The target is the Trp operon repressor from Gammaproteobacteria, its residues written without a prefix: MNTSSHFDQLITHLFSCQSEETLSVALQELLTPSEVTEISKRLQIFRLLEDGVPQREIAKQLGVGIATVTRGSRALKAKEGNE

The starting binder is an antibody Fv, its heavy (H:) and light (L:) chains each numbered sequentially: VH: QVQLVQSGAEVKKPGSSVKVSCKASGGDFSKLVLGWVRQAPGQGLEWVGSVIVITGETNYARKFQGRVTITADKSSNIAYMELTSLRFEDTAVYYCARASSSADRKSSGRLSYYMDVWGQGTTVTVSS VL: QSALTQPPSASGSPGQSVTISCTGTYNKNGIPLPISWYQQHAGKVPKLMIFEDSKRPSGVPDRFSGSKSGNTASLTVSGLQAEDEADYYCSSGGFYTGRFVFGGGTKLTVL

The two are predicted to dock like this:
């Protein structure tokens, strides 16, 4: 990491939050309601994908389209890029 | 550096319960993720369950679901694993271990946990 | 849930190289599992030798190396020494689940 980025600055700012409540409010100010929902569901998709739950069942459990689950699967697989 | 010290050996009868403790020192206990791994005589390593200390969230291997309870006491820096309805097959050395993850913003590898600090083990013998 | 498979034994002579395989490094959803390797001498606690497929903790000799290709991870021990005689386990820990799996172990004998 050669240069500080806006993302690095965001992470540093969020890390400065002293409580779960402050962090929650900060994220809700920074994100739209749709973005909060999408990120929250992405975490659950990752957990279920890691646990081997069939992707159709993930979509059903979380009330999301299969495309949303497939995007999550692709994201987790992309993190393996230096293998 | 984090050190994990476990309670002493236990001899138990079938049908009873055992509670093994794991005291952490040398770090921030609330930031730990602790795993419990057992090893029956002459057998391999078997994951029992884990706890994320800060949230209290636990995960248990399917084999132990309903018989194991893992807890963490932030005030004493001690985690516990309780196994109930003991059977002869539960005879094993039970280890606690710190689960760590590495993060490098330049690396594209997936996040994972690995166990880099191990307690000395607690021998639990189930006999009649 | 994933199953990691290792050969039950491996052997080599001093100074040679031995490779221990670990298969099943993708779960049912095709999600790759980062692999760790543990060494356990008889009567001792396990010791982390490799994490994230190929990284060595401080203090582990560079003659221990890890790699992963496709569905198989490998631990290679080069310049084999008598003290390398031990059991070796591959493992993976899910970051988002906190769930772990261990391979069945490989007994490495130094001839």
């Amino acid at each position: 990491m050669n240069t500080s980025s806006h993302f690095d600055q965001l992470i540093t700012h969020l890390f400065s939050c002293q409580s779960e409540e402050t962090l929650s409010v900060a994220l809700q100010e920074l994100l739209t309601p749709s973005e909060v929902t999408e990120i929250s569901k992405r975490l659950q998709i990752f957990r279920l994908l890691e646990d081997g739950v069939p992707q159709r069942e993930i979509a059903k459990q979380l009330g999301v389209g299969i495309a949303t689950v497939t995007r999550g699967s692709r994201a987790l697989k992309a993190k393996e890029g230096n293998e | 550096q984090v050190q994990l010290v476990q309670s002493g050996a236990e001899v138990k009868k079938p049908g009873s319960s055992v509670k093994v403790s794991c005291k952490a020192s040398g770090g921030d206990f609330s930031k730990l993720v602790l795993g419990w791994v057992r090893q029956a005589p002459g057998q391999g390593l078997e994951w029992v369950g884990s706890v994320i200390v800060i949230t209290g969230e636990t995960n248990y291997a399917r084999k132990f679901q309903g018989r194991v309870t893992i807890t963490a006491d932030k005030s004493s820096n001690i985690a516990y694993m309780e196994l109930t309805s003991l059977r002869f097959e539960d005879t094993a050395v039970y280890y606690c271990a710190r689960a760590s993850s590495s993060a490098d913003r330049k690396s594209s590898g997936r996040l994972s946990y690995y166990m880099d600090v191990w307690g000395q083990g607690t021998t639990v013998t189930v006999s009649s | 849930q994933s199953a990691l498979t290792q050969p039950p034994s491996a052997s080599g002579s001093p100074g040679q190289s031995v490779t221990i395989s670990c298969t099943g490094t993708y779960n049912k959803n095709g999600i790759p599992l980062p692999i760790s390797w543990y060494q356990q001498h008889a009567g001792k606690v396990p010791k982390l030798m490799i994490f994230e497929d190929s990284k060595r903790p401080s203090g582990v000799p560079d003659r221990f190396s890890g790699s992963k290709s496709g569905n198989t991870a490998s631990l290679t021990v080069s310049g084999l020494q008598a003290e390398d005689e031990a059991d070796y386990y591959c493992s993976s820990g899910g970051f988002y689940t906190g769930r772990f799996v261990f391979g069945g172990g490989t007994k490495l004998t130094v001839l």

All structures and binding changes here are computed predictions, not laboratory measurements.

L:P32 in CDR-L1 packs against the target's K77 and E80, while L:G94 in CDR-L3 grazes E50. What does L:P32D+L:G94V do to predicted engagement? It probably weakens it. The aspartate hydrogen-bonds to E80 through the backbone but brings like charges together. The valine packs on E50, and L:F95 and L:Y96 lose their backbone hydrogen bonds there. Repulsion or crowding could be responsible.

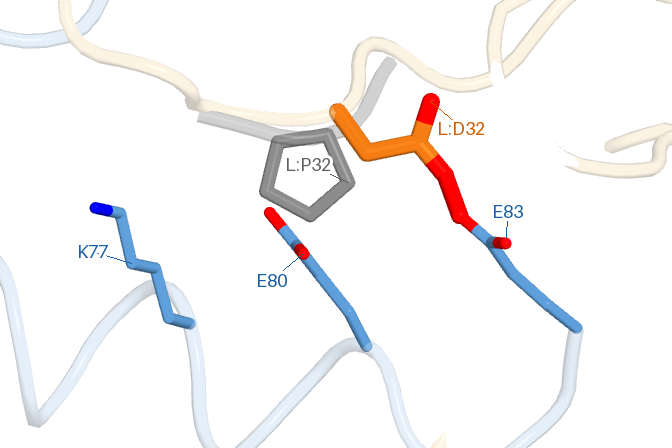
L:P32D with K77, E80 and E83, showing the old side chain in gray, the new in orange and target residues in blue. In every panel, a dashed line is a polar contact in that particular model; the description keeps to bonds found in a majority of the models.

H:R110 in CDR-H3 forms a salt bridge with E50 and rests on L76 and K79; L:R99 in CDR-L3 pairs with D51. How does H:R110L+L:R99F fare against the parent, the best design so far? It fares far worse, with no reliable binding mode predicted. Removing both positive charges plausibly leaves these neighboring acids without partners.

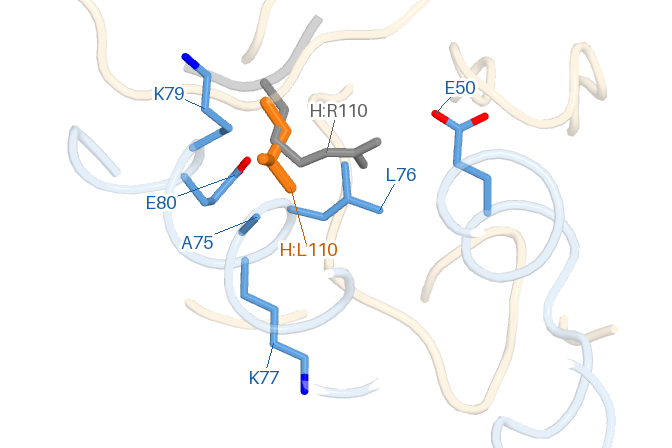
H:R110L overlaid on the parent's pose, near E50, L76 and K79.

H:S107 in CDR-H3 has no lasting contact, whereas L:Y96 in CDR-L3 lies against L43, F46, R47 and E50. Does H:S107F+L:Y96N strengthen the modelled hold? No, it weakens it. The phenylalanine finds no partner. The asparagine hydrogen-bonds to D51 but packs only on R47, and L:T97 loses its hydrogen bonds to E50. Losing the ring's broad coverage is the likelier cause.

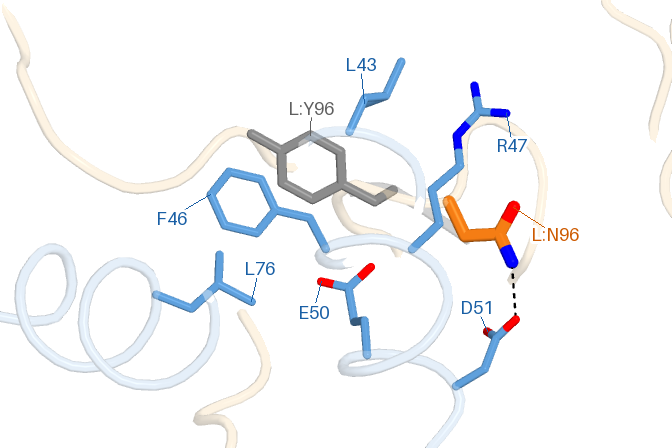
L:Y96N with L43, F46, R47, E50 and D51.

L:N27 in CDR-L1 hydrogen-bonds to the backbone of L49 and E50. Does changing it along with the E50-binding arginine, in H:R110F+L:N27Q, reduce predicted affinity? Yes, sharply, and no dependable pose emerges. Phenylalanine cannot form the salt bridge, and the longer glutamine may misplace its amide.

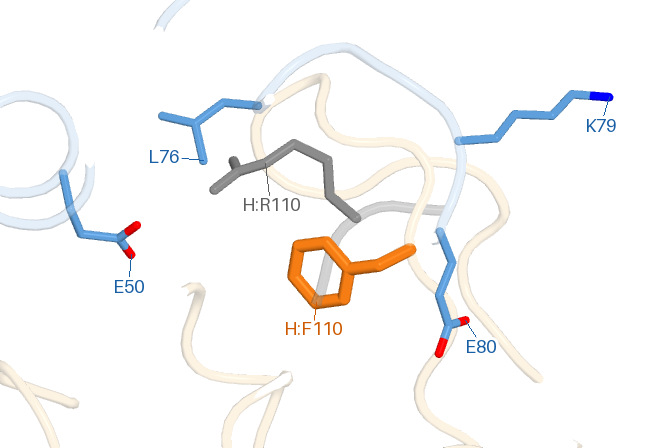
H:R110F with E50, L76, K79 and E80.

H:S108 in CDR-H3 brushes A78, K79, E80 and N82, and L:D53 in CDR-L2 sits near the like charge of E80. What follows from H:S108R+L:D53E? Predicted engagement hardly changes, so the parent stays. Both new residues merely skim the target's C-terminal end, and a new hydrogen bond from L:Y26 to E80 brings no evident net benefit.

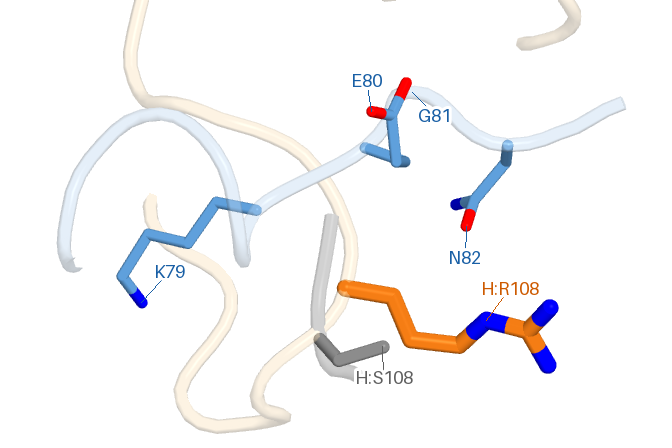
H:S108R with K79, E80, G81 and N82.

How does H:R110Q+L:Y96L, which replaces the arginine paired with E50 and the tyrosine beside L43 and F46, compare with the parent? It is predicted to fare worse. The glutamine scarcely reaches E50, and the leucine keeps the backbone hydrogen bonds but misses L43. The salt bridge from H:E57 to R47 also disappears. Lost charge and reduced packing may both contribute.

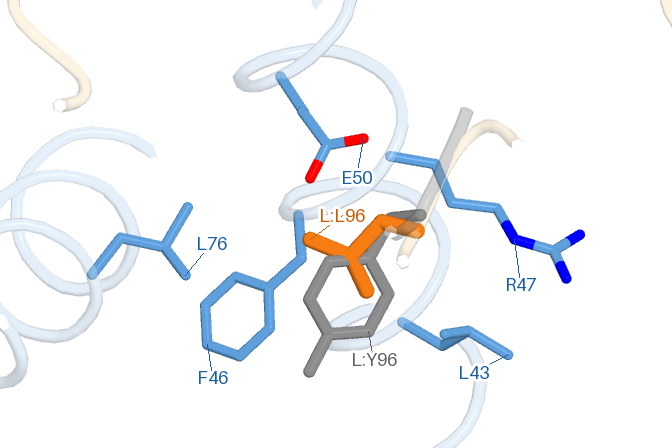
L:Y96L with L43, F46, R47, E50 and L76.

Does L:P32H+L:G94D, at the proline against K77 and E80 and the glycine beside E50, strengthen predicted binding? No, it weakens it greatly, and the complex has no trustworthy pose. An aspartate could repel E50, while replacing proline and glycine may reshape both loops.

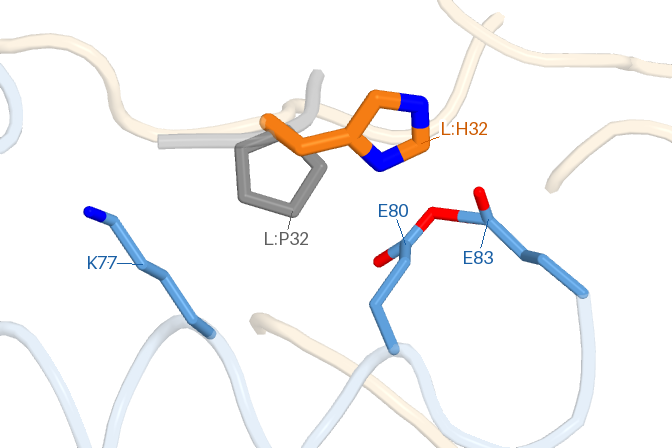
L:P32H overlaid on the parent's pose, near K77, E80 and E83.

L:N27 binds the backbone of L49 and E50, and L:F95 in CDR-L3 makes a backbone hydrogen bond to E50. Does L:N27Y+L:F95E lower expected affinity? Yes, it does. The tyrosine packs along E50, D51 and G52 but drops the bond to L49. The glutamate keeps its backbone bond while placing negative charge near E50, probably at a cost. Elsewhere, H:R105 loses its salt bridge with D8.

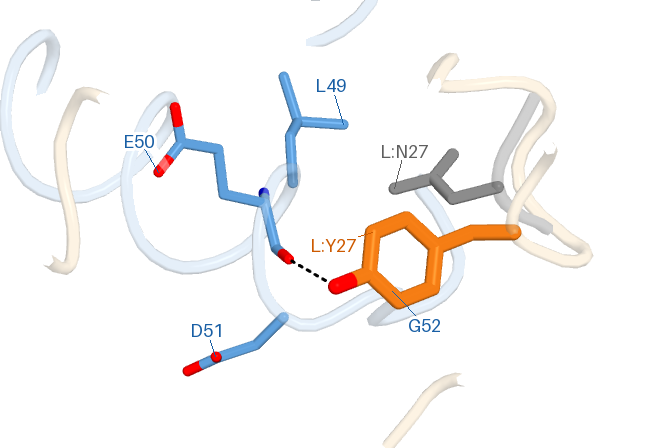
L:N27Y with L49, E50, D51 and G52.

What does H:S108R do alone, at the serine that brushes the target's C-terminal end? Probably nothing to engagement, and the parent is kept. The arginine settles against E83, but a contact with the last residue of a chain, often a mobile one, may be worth little.

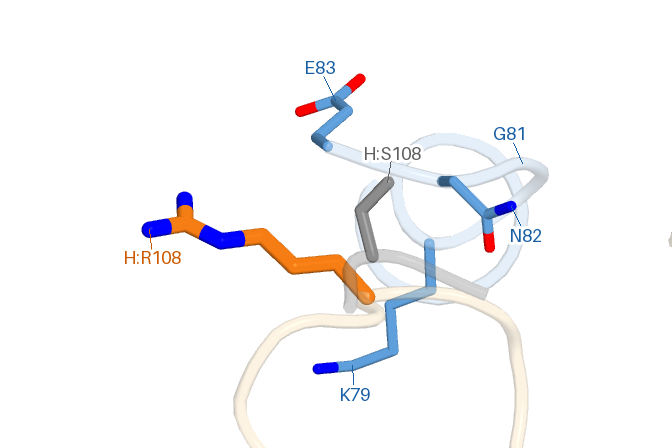
H:S108R with K79, G81, N82 and E83.

Neither H:I54 in CDR-H2 nor H:S107 touches the target consistently. How does H:I54R+H:S107D fare? It fares better in the prediction and becomes the parent. The arginine just reaches E20, and the aspartate has no stable partner. Charge attraction may help, but such faint contact does not really explain the gain.

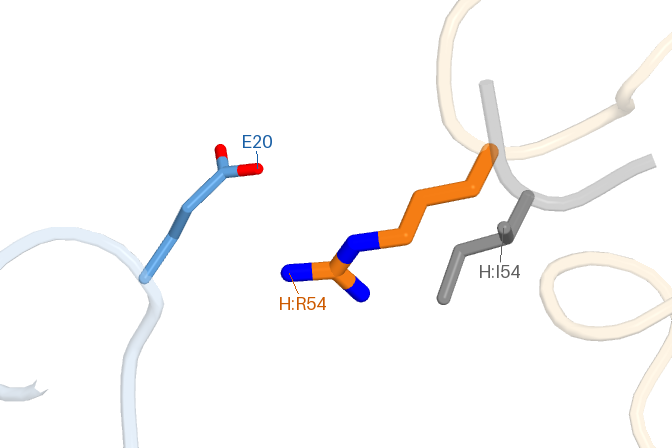
H:I54R with E20.

H:T55 in CDR-H2 and L:P34 in CDR-L1 also lack stable contacts. Does H:T55K+L:P34V tighten the modelled hold? Yes, and both mutations are carried forward. The lysine forms a salt bridge with E20, while the valine stays clear of the target. That bridge is a plausible cause, although an effect of valine on loop shape cannot be excluded.

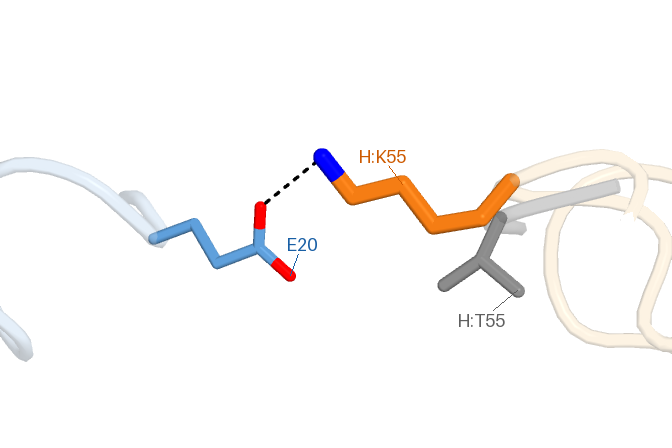
H:T55K with E20.

L:T97 in CDR-L3 packs on R47 and E50, hydrogen-bonding to E50 through both backbone and side chain. Does L:T97N reduce predicted affinity? No, it raises it, giving a new parent. The asparagine keeps the backbone bond and packing at E50 and adds a hydrogen bond to D51, while H:R62 and L:R99 lose their salt bridges to that aspartate. A well-placed amide apparently serves better here than those charge pairs.

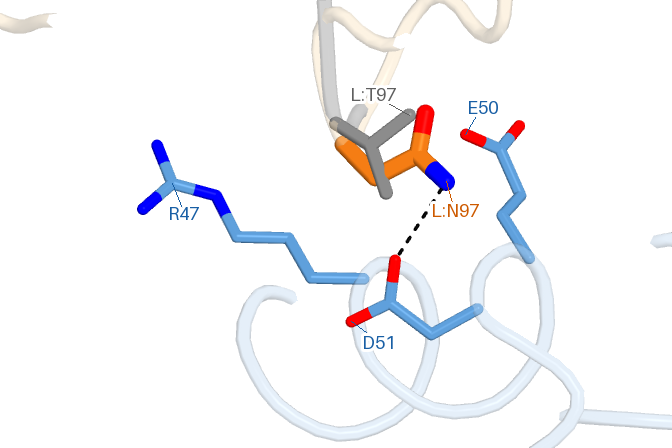
L:T97N with R47, E50 and D51.

H:R110 still pairs with E50, and L:G94 still grazes it. What does H:R110H+L:G94Y mean for engagement? It is expected to weaken. The histidine binds the backbone of L76 but gives up the salt bridge. The tyrosine packs on E50, while L:F95 loses its backbone bond there and the framework's L:K68 loses E80. Lost charge and added bulk are both suspects.

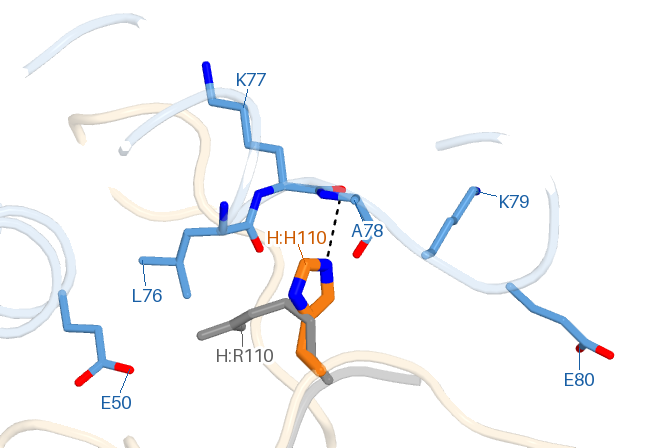
H:R110H with E50, L76, K77 and K79.

H:K31 in CDR-H1 makes no regular contact, and L:N97 binds E50 and D51. How does H:K31R+L:N97T compare with the parent? It fares worse in the model. The arginine finds no partner, the threonine resumes its earlier contacts, and L:R99 regains D51. Since this reverses a mutation that helped alone, losing the asparagine is the likely cause.

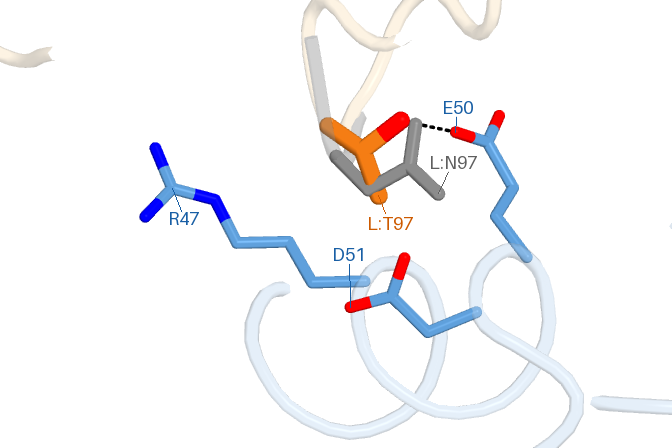
L:N97T with R47, E50 and D51.

H:S108 now only brushes K79. Does H:S108P strengthen predicted binding? No, it stays roughly where it was, and the serine is retained. Proline makes no lasting contact, and with arginine also tolerated earlier, this position seems to contribute little.

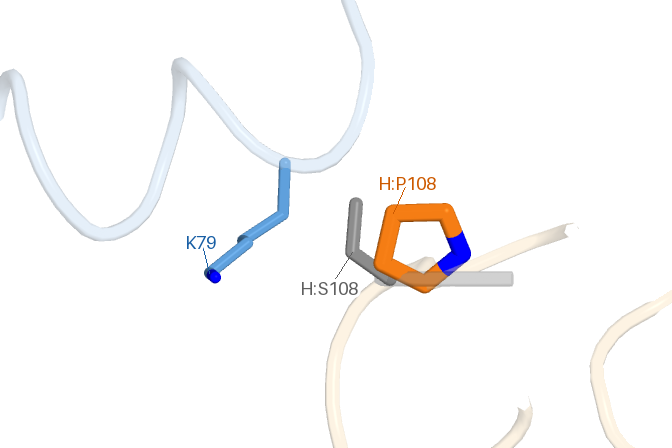
H:S108P with K79.

In the current parent, H:K55 only grazes E20, while L:N97 hydrogen-bonds to D51. Does H:K55P+L:N97T reduce computed affinity? Yes, it does. Proline loses touch with E20, and threonine again trades D51 for contacts with R47 and E50. The threonine could account for the decline, so the lysine's own value remains uncertain.

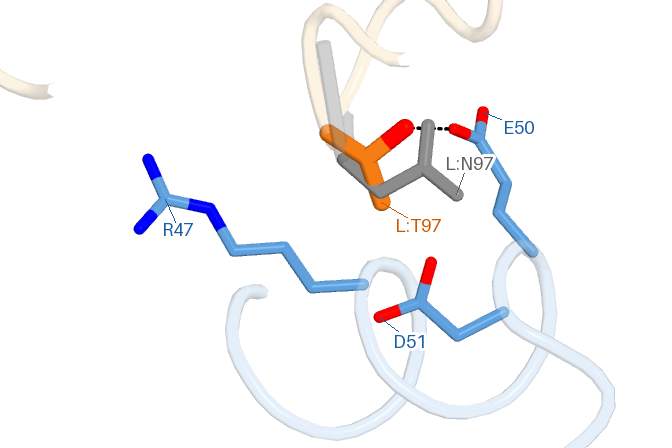
L:N97T alongside R47, E50 and D51.

L:G94 lies just within reach of E50, and L:F95 binds it through the backbone. What is the consequence of L:G94I+L:F95L? Predicted engagement is much weaker. Isoleucine packs on E50, but the leucine loses contact, and L:Y96 and L:N97 forfeit their backbone bonds to E50. As with valine and tyrosine, bulk at L:94 may push the loop out of register.

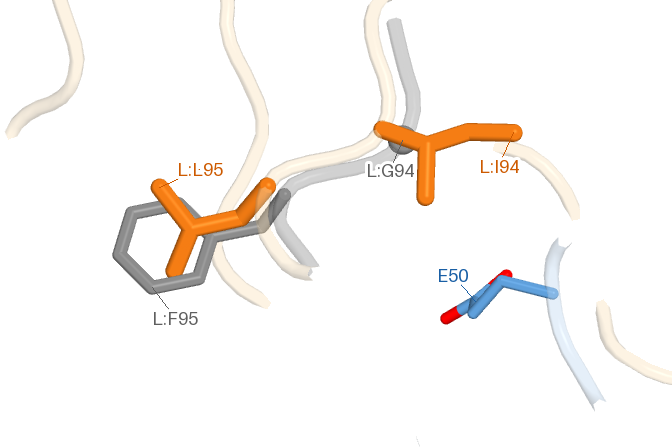
L:G94I+L:F95L with E50.

L:Y96 now covers L76 as well as L43, F46, R47 and E50. How does L:Y96L fare alone? It is predicted to fare far worse. Leucine keeps the backbone hydrogen bonds but packs only on F46 and E50, and L:F95 loses its bond to E50. Hydrophobicity alone seems insufficient; the site probably needs the ring's reach.

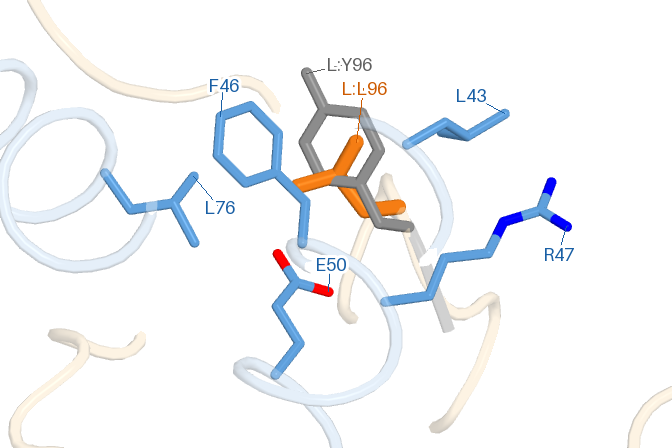
L:Y96L among L43, F46, R47, E50 and L76.

The best design overall carries H:I54R+H:T55K+H:S107D+L:P34V+L:T97N and is predicted to bind far better than the start, with a confidently modelled interface: VH: QVQLVQSGAEVKKPGSSVKVSCKASGGDFSKLVLGWVRQAPGQGLEWVGSVIVRKGETNYARKFQGRVTITADKSSNIAYMELTSLRFEDTAVYYCARASSSADRKDSGRLSYYMDVWGQGTTVTVSS VL: QSALTQPPSASGSPGQSVTISCTGTYNKNGIPLVISWYQQHAGKVPKLMIFEDSKRPSGVPDRFSGSKSGNTASLTVSGLQAEDEADYYCSSGGFYNGRFVFGGGTKLTVL

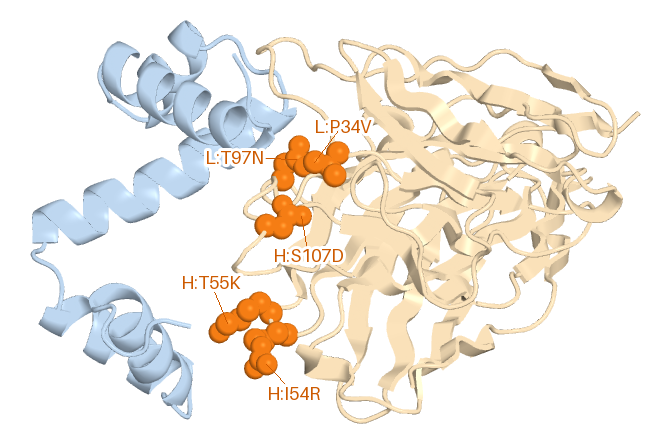
The final complex, with the target pale blue, the binder pale orange and side chains that differ from the start as orange spheres.

The predictions favor a binder centered on the target's E50, at the end of a helix. CDR-L3 holds it through the backbone of L:F95, L:Y96 and L:N97. The firmest preferences, each shown by a single mutation, are tyrosine over leucine at L:96, covering L43, F46, R47 and L76, and asparagine over threonine at L:97, reaching D51.

They also favor a long, positive side chain at H:110 for E50, glycine at L:94, a short amide at L:27 for the target's backbone, and proline at L:32, though these were only changed in pairs. Positive residues at H:54 and H:55, near E20, accompany predicted gains. Around this core, L:N29 binds the backbone of L49 and V53, L:I31 packs on L49, L76 and K77, and H:E57, H:R105 and L:K68 pair with R47, D8 and E80, respectively.

The modelled results argue against adding acids near E50 or E80, crowding L:94, shrinking L:96 or removing the charge at H:110. Changes at H:108, beside the target's tail, appear to offer little.